Tuning an antibody Fv against an archaeal DUF5619 protein

The target is a DUF5619 domain-containing protein from Archaeoglobales, or possibly one domain of it. Its binding site spans helices, strands and a few loop residues.

Target sequence: MEVEVKIKDYEIDFEKATSLANSIASNFGEAMLLSWCDYKRGVRNPDVECCGENSWEIYAKNRGGNLKIKINEDYAFMFRIQ

Starting antibody Fv: VH: DVQLQESGPSLVKPSQTLSLTCSVTGDSITSDSWSWIRKFPGNRLEYMGYVFDEEDTHYNPSLKSRISITRDTSKNQYYLDLNSVTTEDTATYYCANDLLDYWGQGTLVTVSA VL: DIVLTQSPATLSVTPGNSVSLSCRASQSIYFNLHWYQQKSHESPRLLIKYTFLRNSGIPSRFRGRGRGTRFRLSINSVETEDFGMYFCQQNFRKNVTFGGGTKLEIK

Predicted structure:
């Protein structure tokens, strides 16, 4: 499942984007944030030293990640929903 | 809900291998990575490592030569083996999932002559 | 390893007052800092994940702030059930580490 959020005329930062993503995810069940990517700063979690450019996403899918939330072109979050 | 329970000996002699089992109920162990954490006297917590599968396993470097974490998907269990224990390995041992949001009750293991 | 230094070691407070606990990382861990409570004879309980996200069922009096190397856990209007140990934990690297803990006790 994937949710895409487009926010017009407002530059959202990581803290607000994470809070928004978590709020959205919580509407689908008990949500646990597993991994994410901050494209604006080039930071991702986990920082997997091998395995290519989508390694943070594969990490989450291997651990029950079943919801991806994208906010603009700036942030993406992987959640486990139970 | 996911539940974890540790089992194993409460007393181990120095130089022996400490072996613990974590039984997982409420979910398949193939759906997450599974960790061992220990708490020493004096309230210090130490992350020991995790297992996902044979190619995705991590051990704390301070334990790397002595530790093995394995799983048995048919029993829905995973295991800690810590070799060559000393009295400094006396601690409460916890199993937990990858993000440490589900924890077992903990089991005290004393290493004593 | 990423070292997490918690301060103070012990914090005495009268119920109803507010407190703030500190966790400092030896290198930047972005927002990958989590807070746990552990009461006597219990397993750790996850309070705050990723600096500021309260875990399910955690009261709103618990709030997290920080970024990079400096993090704080605030407890507004401390209740008697809040006394115990508090640990910070980072998962920025595979080798997860915990802080040394802060004991919150009744004044």
């Amino acid at each position: 499942m994937e949710v895409e959020v487009k926010i017009k005329d407002y530059e959202i930062d990581f803290e607000k984007a994470t809070s928004l993503a978590n709020s959205i995810a919580s509407n689908f069940g008990e949500a646990m944030l597993l991994s994410w990517c901050d494209y604006k700063r080039g930071v991702r979690n986990p920082d997997v030293e091998c395995c290519g450019e989508n390694s943070w996403e594969i990490y989450a899918k291997n651990r029950g990640g079943n919801l991806k939330i994208k906010i603009n072109e700036d942030y993406a979050f992987m959640f486990r929903i139970q | 809900d996911v539940q974890l329970q540790e089992s194993g000996p409460s007393l181990v002699k120095p130089s022996q291998t400490l072996s613990l089992t974590c039984s997982v109920t409420g979910d398949s162990i193939t759906s997450d990575s599974w960790s061992w954490i220990r708490k020493f006297p004096g309230n210090r917590l130490e992350y020991m490592g995790y297992v996902f599968d044979e190619e995705d396993t991590h051990y704390n470097p301070s334990l790397k030569s002595r530790i093995s974490i394995t799983r048995d998907t048919s029993k829905n269990q995973y295991y800690l083996d810590l070799n060559s224990v000393t009295t400094e390995d006396t601690a409460t041992y916890y199993c937990a999932n990858d993000l440490l949001d589900y924890w077992g009750q903990g089991t005290l293991v004393t290493v004593s002559a | 390893d990423i070292v997490l230094t918690q301060s103070p070691a012990t914090l005495s407070v009268t119920p109803g007052n507010s407190v703030s606990l500190s966790c400092r990382a030896s290198q930047s861990i972005y927002f990958n800092l989590h807070w746990y409570q552990q009461k006597s004879h219990e397993s750790p309980r996850l309070l705050i994940k990723y600096t500021f996200l309260r875990n399910s069922g955690i009261p709103s009096r618990f709030r997290g702030r920080g970024r990079g190397t400096r993090f704080r856990l605030s407890i507004n209007s401390v209740e008697t059930e809040d006394f115990g140990m508090y640990f910070c934990q980072q998962n920025f690297r595979k080798n997860v580490t915990f802080g040394g803990g802060t004991k919150l006790e009744i004044k």

The target's helices contribute F14, E15, T18, S19 and N22, along with Y59, N62 and R63. Its strands offer the hydrophobic M32, L33, L34, W36 and V43 and the polar E30, D38, N45 and R80. Binder residues are always marked heavy or light and are numbered sequentially along each chain, while unmarked residues belong to the target. All structures and outcomes here are computed predictions, not laboratory measurements.

Problem: Does heavy S33->G weaken the interaction between the binder and the target?

Solution: No, the predicted interaction is essentially unaffected. The serine, in CDR-H1, hydrogen bonds to R63, whereas glycine has no side chain and only grazes that arginine. The bond apparently adds little, perhaps because water can satisfy both partners. The starting design remains the best design so far.

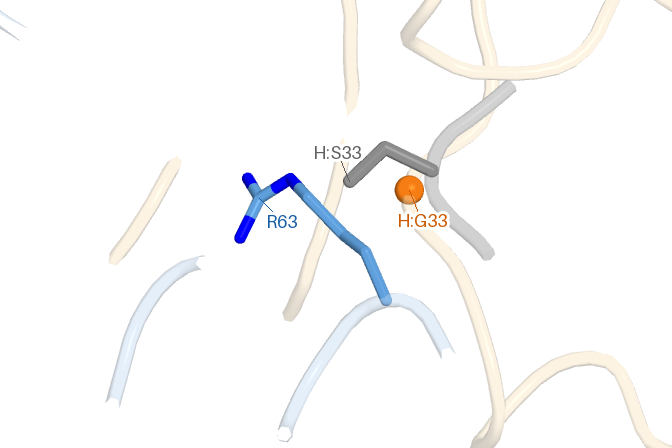
Heavy S33->G beside target R63, with the old side chain in gray, the new residue in orange and the target in blue. Only one of the repeated predictions is pictured each time, with dashes for its possible hydrogen bonds; the text goes by what most predictions agree on, which may be fewer bonds.

Problem: Is the heavy Y50->T mutant going to bind the target worse?

Solution: Yes, it is predicted to bind far worse, and the edit is dropped. This CDR-H2 tyrosine hardly reaches R63, yet with threonine the binder cannot be placed reliably. The contacts do not explain the loss, though the large ring may support the shape of the binding loops.

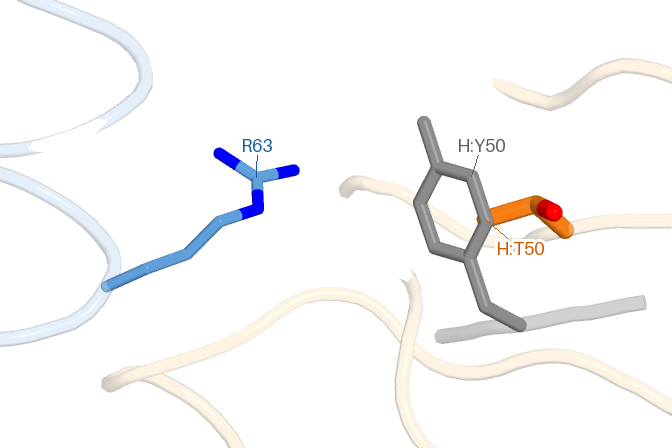
Heavy Y50->T with target R63.

Problem: How would heavy F52->Y/heavy D56->P/light Y30->N change the interaction with the target?

Solution: It would be expected to weaken it, so none of the edits is kept. In CDR-H2, heavy F52 rests against N62 and heavy D56 forms a salt bridge with R63. In CDR-L1, light Y30 lies among F14, W36, R41 and V43 and hydrogen bonds to D38. The mutant's pose is uncertain. Proline cannot replace the charge, nor asparagine the broad ring, but the blame cannot be pinned on one edit.

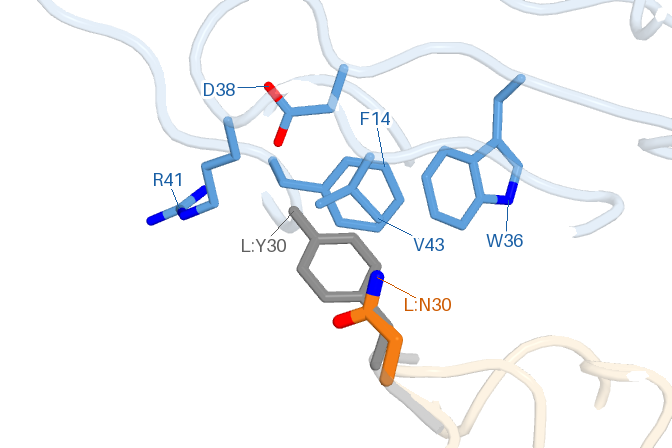
Light Y30->N with target F14, W36, D38, R41 and V43.

Problem: What's the effect of heavy D98->E/heavy L99->Q/light N55->H on binding to the target?

Solution: Positive, and the predicted gain is large. In CDR-H3, heavy D98 hydrogen bonds to Y59. Glutamate, one carbon longer, keeps that bond, packs against Y59 and R63, and forms a salt bridge with R63. Next door, heavy L99 touches M32 and L34, while glutamine keeps L34 and trades M32 for a hydrogen bond to Y59. Light N55, in CDR-L2, has no steady contact, and histidine only brushes M32.

Elsewhere, light L53 gains contact with L33 and heavy D32 loses its salt bridge with R80. A better polar fit around Y59 and R63 is a plausible cause of the gain, although no edit is isolated. All three carry forward in the best design so far.

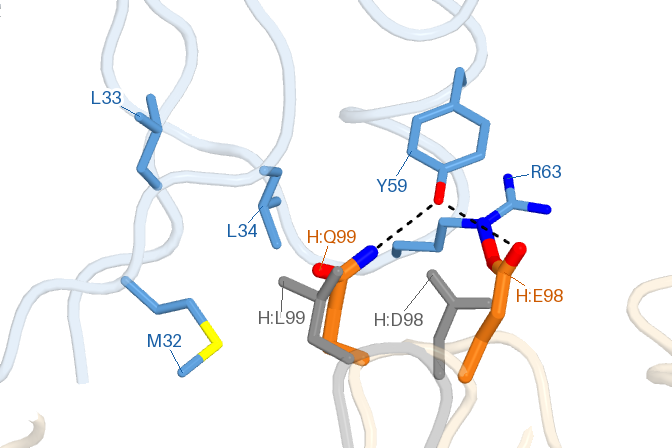
Heavy D98->E/heavy L99->Q with target M32, L33, L34, Y59 and R63.

Problem: Does heavy S33->G/heavy D53->N/light F31->L weaken the interaction with the target?

Solution: No, the modelled interaction tightens, and this mutant becomes the best design so far. Light F31, in CDR-L1, contacts only F14, whereas the smaller, branched leucine nestles against F14, E15 and T18. Heavy G33 gives up serine's hydrogen bond and packing with R63. Heavy position 53, in CDR-H2, makes no lasting contact with either side chain.

Meanwhile heavy F52 picks up R63, light F52 picks up S19, and light K49 leaves M32. Leucine may suit the helix surface better, and the glycine edit alone is about neutral in the starting design, but the credit belongs to the group.

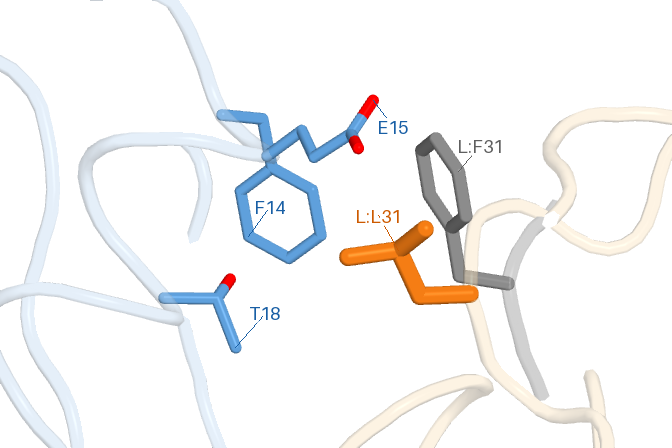
Light F31->L with target F14, E15 and T18.

Problem: Is the light L53->H mutant going to bind the target worse?

Solution: Yes, far worse in the prediction, so leucine stays. This CDR-L2 leucine leans on N22, and histidine keeps that contact and adds a hydrogen bond to it. However, heavy E98 stops packing against Y59, heavy D101 loses its salt bridge with R80, and light Y30 loses its hydrogen bond to D38. New links from heavy S31 and heavy D32 to R80, and from light R93 to N45, apparently fail to compensate. A local gain seems to unsettle the wider interface.

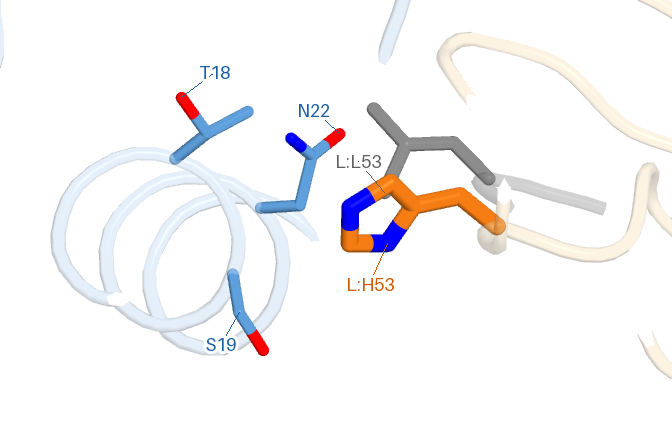
Light L53->H with target T18, S19 and N22.

Problem: How would heavy D101->I/light S56->H/light K94->M change the interaction with the target?

Solution: By the prediction, it likely wouldn't change it, and the edits are not kept. In CDR-H3, isoleucine retains heavy D101's contact with M32 but cannot form its salt bridge with R80. In CDR-L2, histidine touches and hydrogen bonds to E30 just as light S56 does. In CDR-L3, methionine settles against V48, which light K94 scarcely reaches. Either the gain and loss cancel or neither matters much.

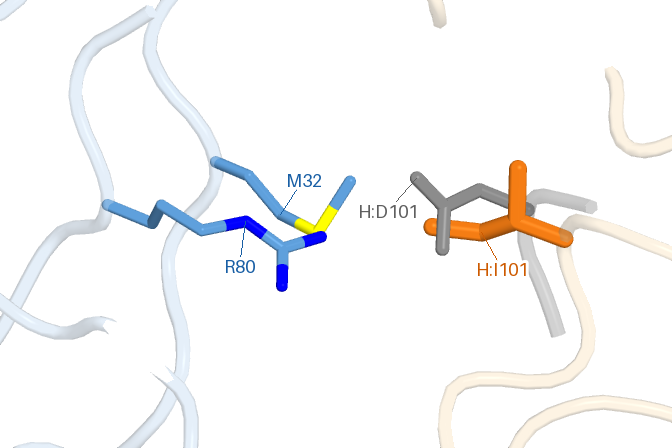
Heavy D101->I with target M32 and R80.

Problem: What's the effect of heavy F52->T/heavy D101->M/heavy Y102->Q on binding?

Solution: Negative, with a large predicted loss, and the mutant is set aside. Heavy F52 covers N62 and R63, while the small threonine only skims R63. Heavy M101 keeps the M32 contact without the bridge to R80, and heavy Q102, also in CDR-H3, loses tyrosine's faint contact with R80 and Q82. The salt bridge from heavy D56 to R63 disappears too. Since the previous mutant tolerates losing the R80 bridge, a looser hold on R63 is the likelier cause.

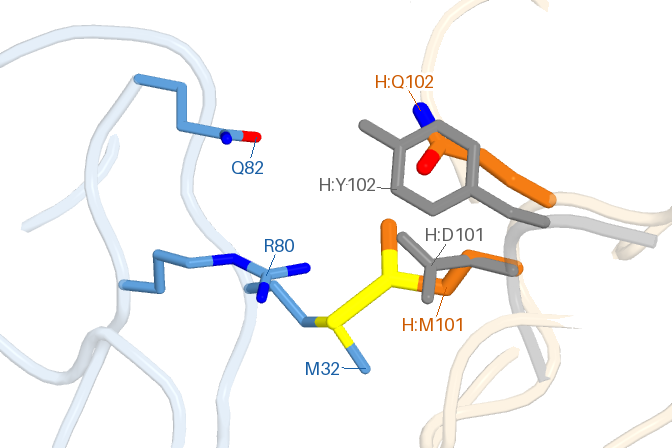
Heavy D101->M/heavy Y102->Q with target M32, R80 and Q82.

Problem: Does heavy D32->K/heavy D56->G/light F52->M weaken the interaction?

Solution: Yes, it greatly weakens the predicted interaction, and the edits are discarded. Heavy D32, in CDR-H1, sits at the edge of N62, R63 and R80, and heavy D56 pairs with R63. Light F52, in CDR-L2, lies across E15, T18 and S19. No dependable pose emerges for the mutant. Removing two acids and adding a lysine near the target's arginines is probably unfavorable, and losing the aromatic ring may also matter.

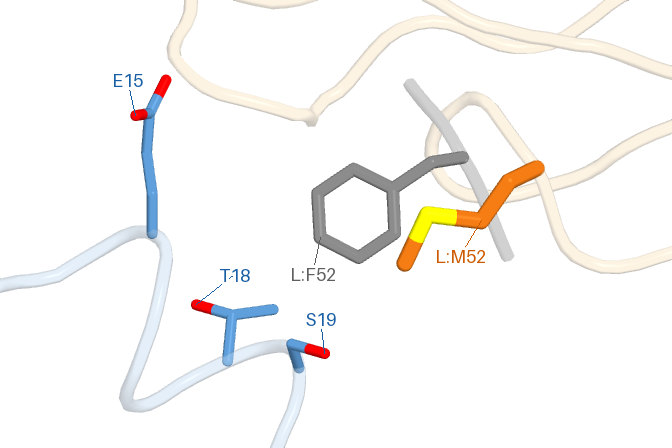
Light F52->M with target E15, T18 and S19.

Problem: Is the heavy E98->F/light N32->W/light S56->R mutant going to bind worse?

Solution: Yes, computed binding is far worse, and nothing carries forward. Heavy E98 engages Y59 and R63, light N32 in CDR-L1 hydrogen bonds to N45, and light S56 hydrogen bonds to E30. The mutant's placement is too uncertain to describe new contacts. Each replacement is bulkier, so crowding and lost polar bonds are both reasonable suspects.

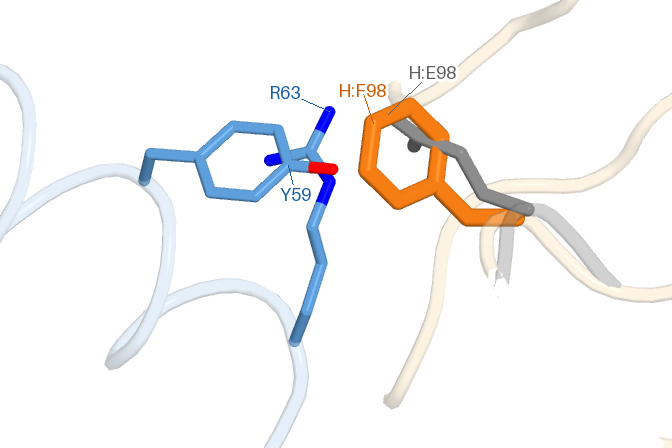
Heavy E98->F, laid onto the earlier design's pose, with target Y59 and R63.

Problem: How would heavy S31->F change the interaction with the target?

Solution: It would weaken it, as modelled, so serine stays. This CDR-H1 serine lies at the fringe of N62, R63 and G64, and phenylalanine merely brushes the same residues and R80. Heavy D32 takes over the R80 salt bridge from heavy D101, while packing is lost between heavy E98 and R63 and between light F52 and E15. The ring seems to disturb other contacts without finding a seat of its own.

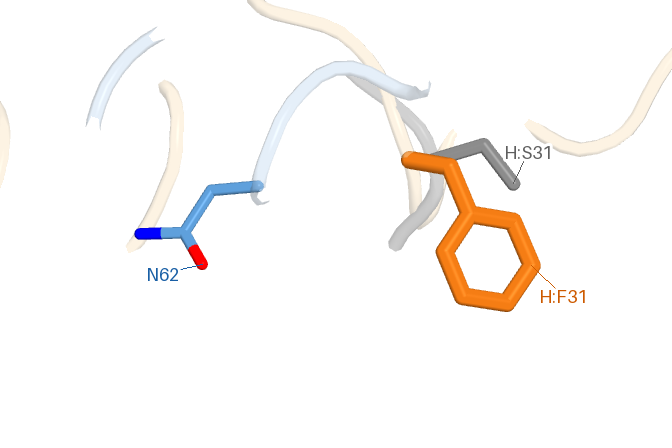
Heavy S31->F with target N62.

Problem: What's the effect of heavy E98->H on binding to the target?

Solution: Negative, according to the prediction, and glutamate is retained. Histidine still packs against and hydrogen bonds to Y59, but at R63 it offers a hydrogen bond in place of glutamate's salt bridge and packing. Light Y50 gains contact with W36 without rescuing the result. This single edit suggests that a negative charge able to reach R63 is worth more here than a neutral hydrogen bond.

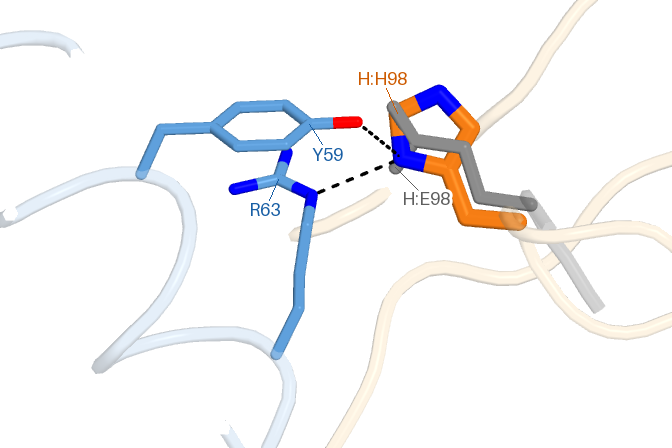
Heavy E98->H with target Y59 and R63.

Problem: Does heavy D101->N weaken the interaction between the binder and the target?

Solution: No, the interaction is predicted to tighten, and the edit joins the best design so far. Asparagine keeps aspartate's shape and its contact with M32 but loses the salt bridge with R80. Heavy D32 bridges to R80 instead, and light F92 gains a backbone hydrogen bond to N45. One acid may be enough for R80, and a neutral amide may be easier to bury beside methionine. The handover alone cannot explain the gain, because it also occurs with light L53->H and heavy S31->F.

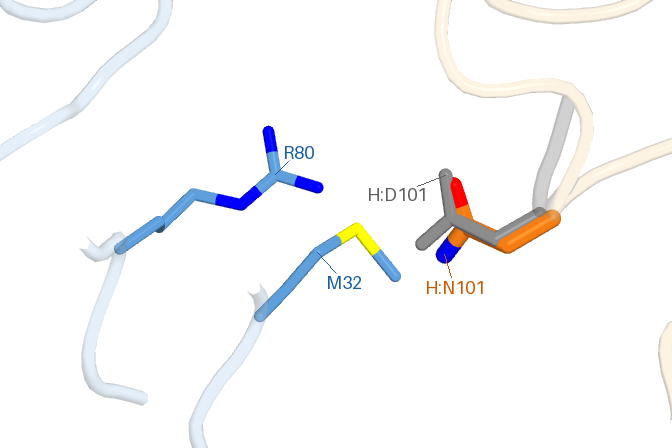
Heavy D101->N with target M32 and R80.

Problem: Is the heavy S31->G/light F52->Y/light N91->H mutant going to bind the target worse?

Solution: Yes, it is expected to bind far worse, and it is dropped. Light F52 rests on T18 and S19, whereas tyrosine only grazes E15, perhaps because its hydroxyl does not fit. Heavy G31 stays peripheral, like the serine. In CDR-L3, light H91 turns a faint contact with N45 into a backbone hydrogen bond.

Light R93 gains contact with D47 and light K94 a salt bridge with E49, but light Y30 stops packing against D38 and light F92 loses its bond to N45. The lost helix packing is a suspect, though the edits cannot be separated.

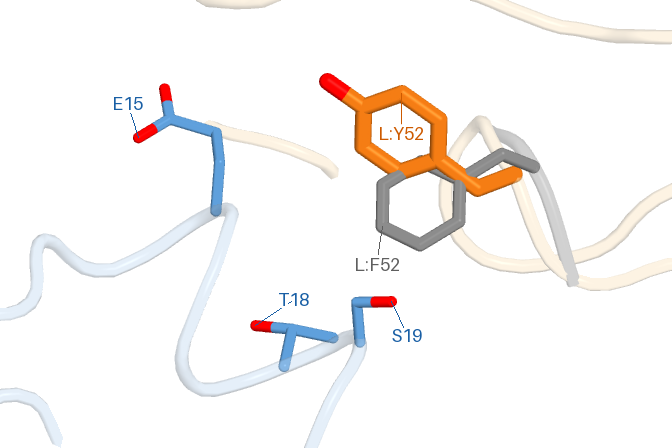
Light F52->Y with target E15, T18 and S19.

Problem: How would light N32->Q change the interaction with the target?

Solution: It is predicted to weaken it, so asparagine stays. Light N32 hydrogen bonds to both W36 and N45, while the longer glutamine presses against both but bonds only to W36. Light F92 loses its W36 packing and its bond to N45. New backbone hydrogen bonds link light N91 and light R93 to N45, and light Y50 to L33, yet the extra carbon seems to spoil a close fit.

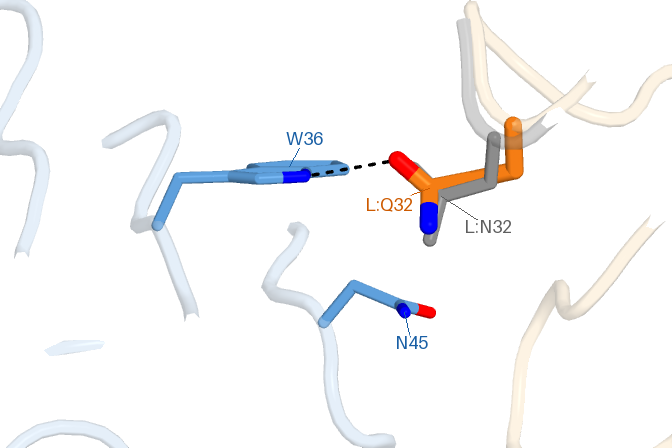
Light N32->Q with target W36 and N45.

The best design overall carries heavy S33->G/heavy D53->N/heavy D98->E/heavy L99->Q/heavy D101->N/light F31->L/light N55->H. It is predicted to bind far better than the start, and its interface is modelled with confidence.

Final sequence: VH: DVQLQESGPSLVKPSQTLSLTCSVTGDSITSDGWSWIRKFPGNRLEYMGYVFNEEDTHYNPSLKSRISITRDTSKNQYYLDLNSVTTEDTATYYCANEQLNYWGQGTLVTVSA VL: DIVLTQSPATLSVTPGNSVSLSCRASQSIYLNLHWYQQKSHESPRLLIKYTFLRHSGIPSRFRGRGRGTRFRLSINSVETEDFGMYFCQQNFRKNVTFGGGTKLEIK

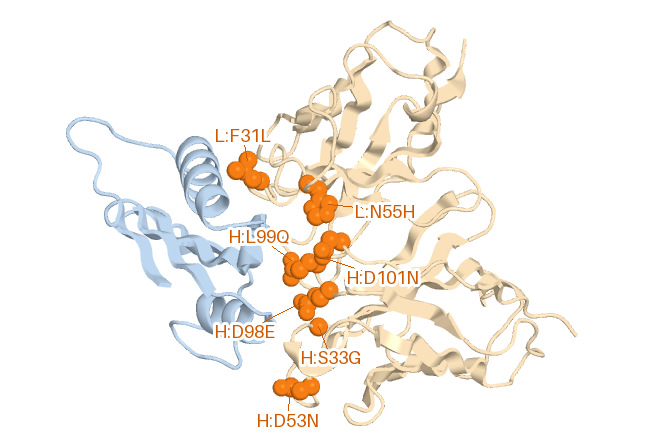
The whole final complex, with the target in pale blue, the binder in pale orange and side chains that differ from the start as orange spheres.

Around Y59 and R63, the predictions favor acidic and polar side chains with enough reach: glutamate at heavy 98 and glutamine at heavy 99, supported by the charge of heavy D56 and the ring of heavy F52. Beside M32 they favor a neutral amide at heavy 101, leaving heavy D32 to pair with R80.

Along the helix from F14 to N22, the favored design uses the hydrophobic light L31, light F52 and light L53. On the strands, it sets the rings of light Y30 and light F92 against W36 and light Y50 against L33, while the short amide of light N32 bonds to both W36 and N45.

Single edits argue against threonine at heavy 50, phenylalanine at heavy 31, histidine at heavy 98 or light 53, and glutamine at light 32. With less certainty, grouped edits argue against removing the acids near R63 or replacing the rings at heavy 52, light 30 and light 52. Overall, the predictions favor a good fit across the whole interface over any one added contact.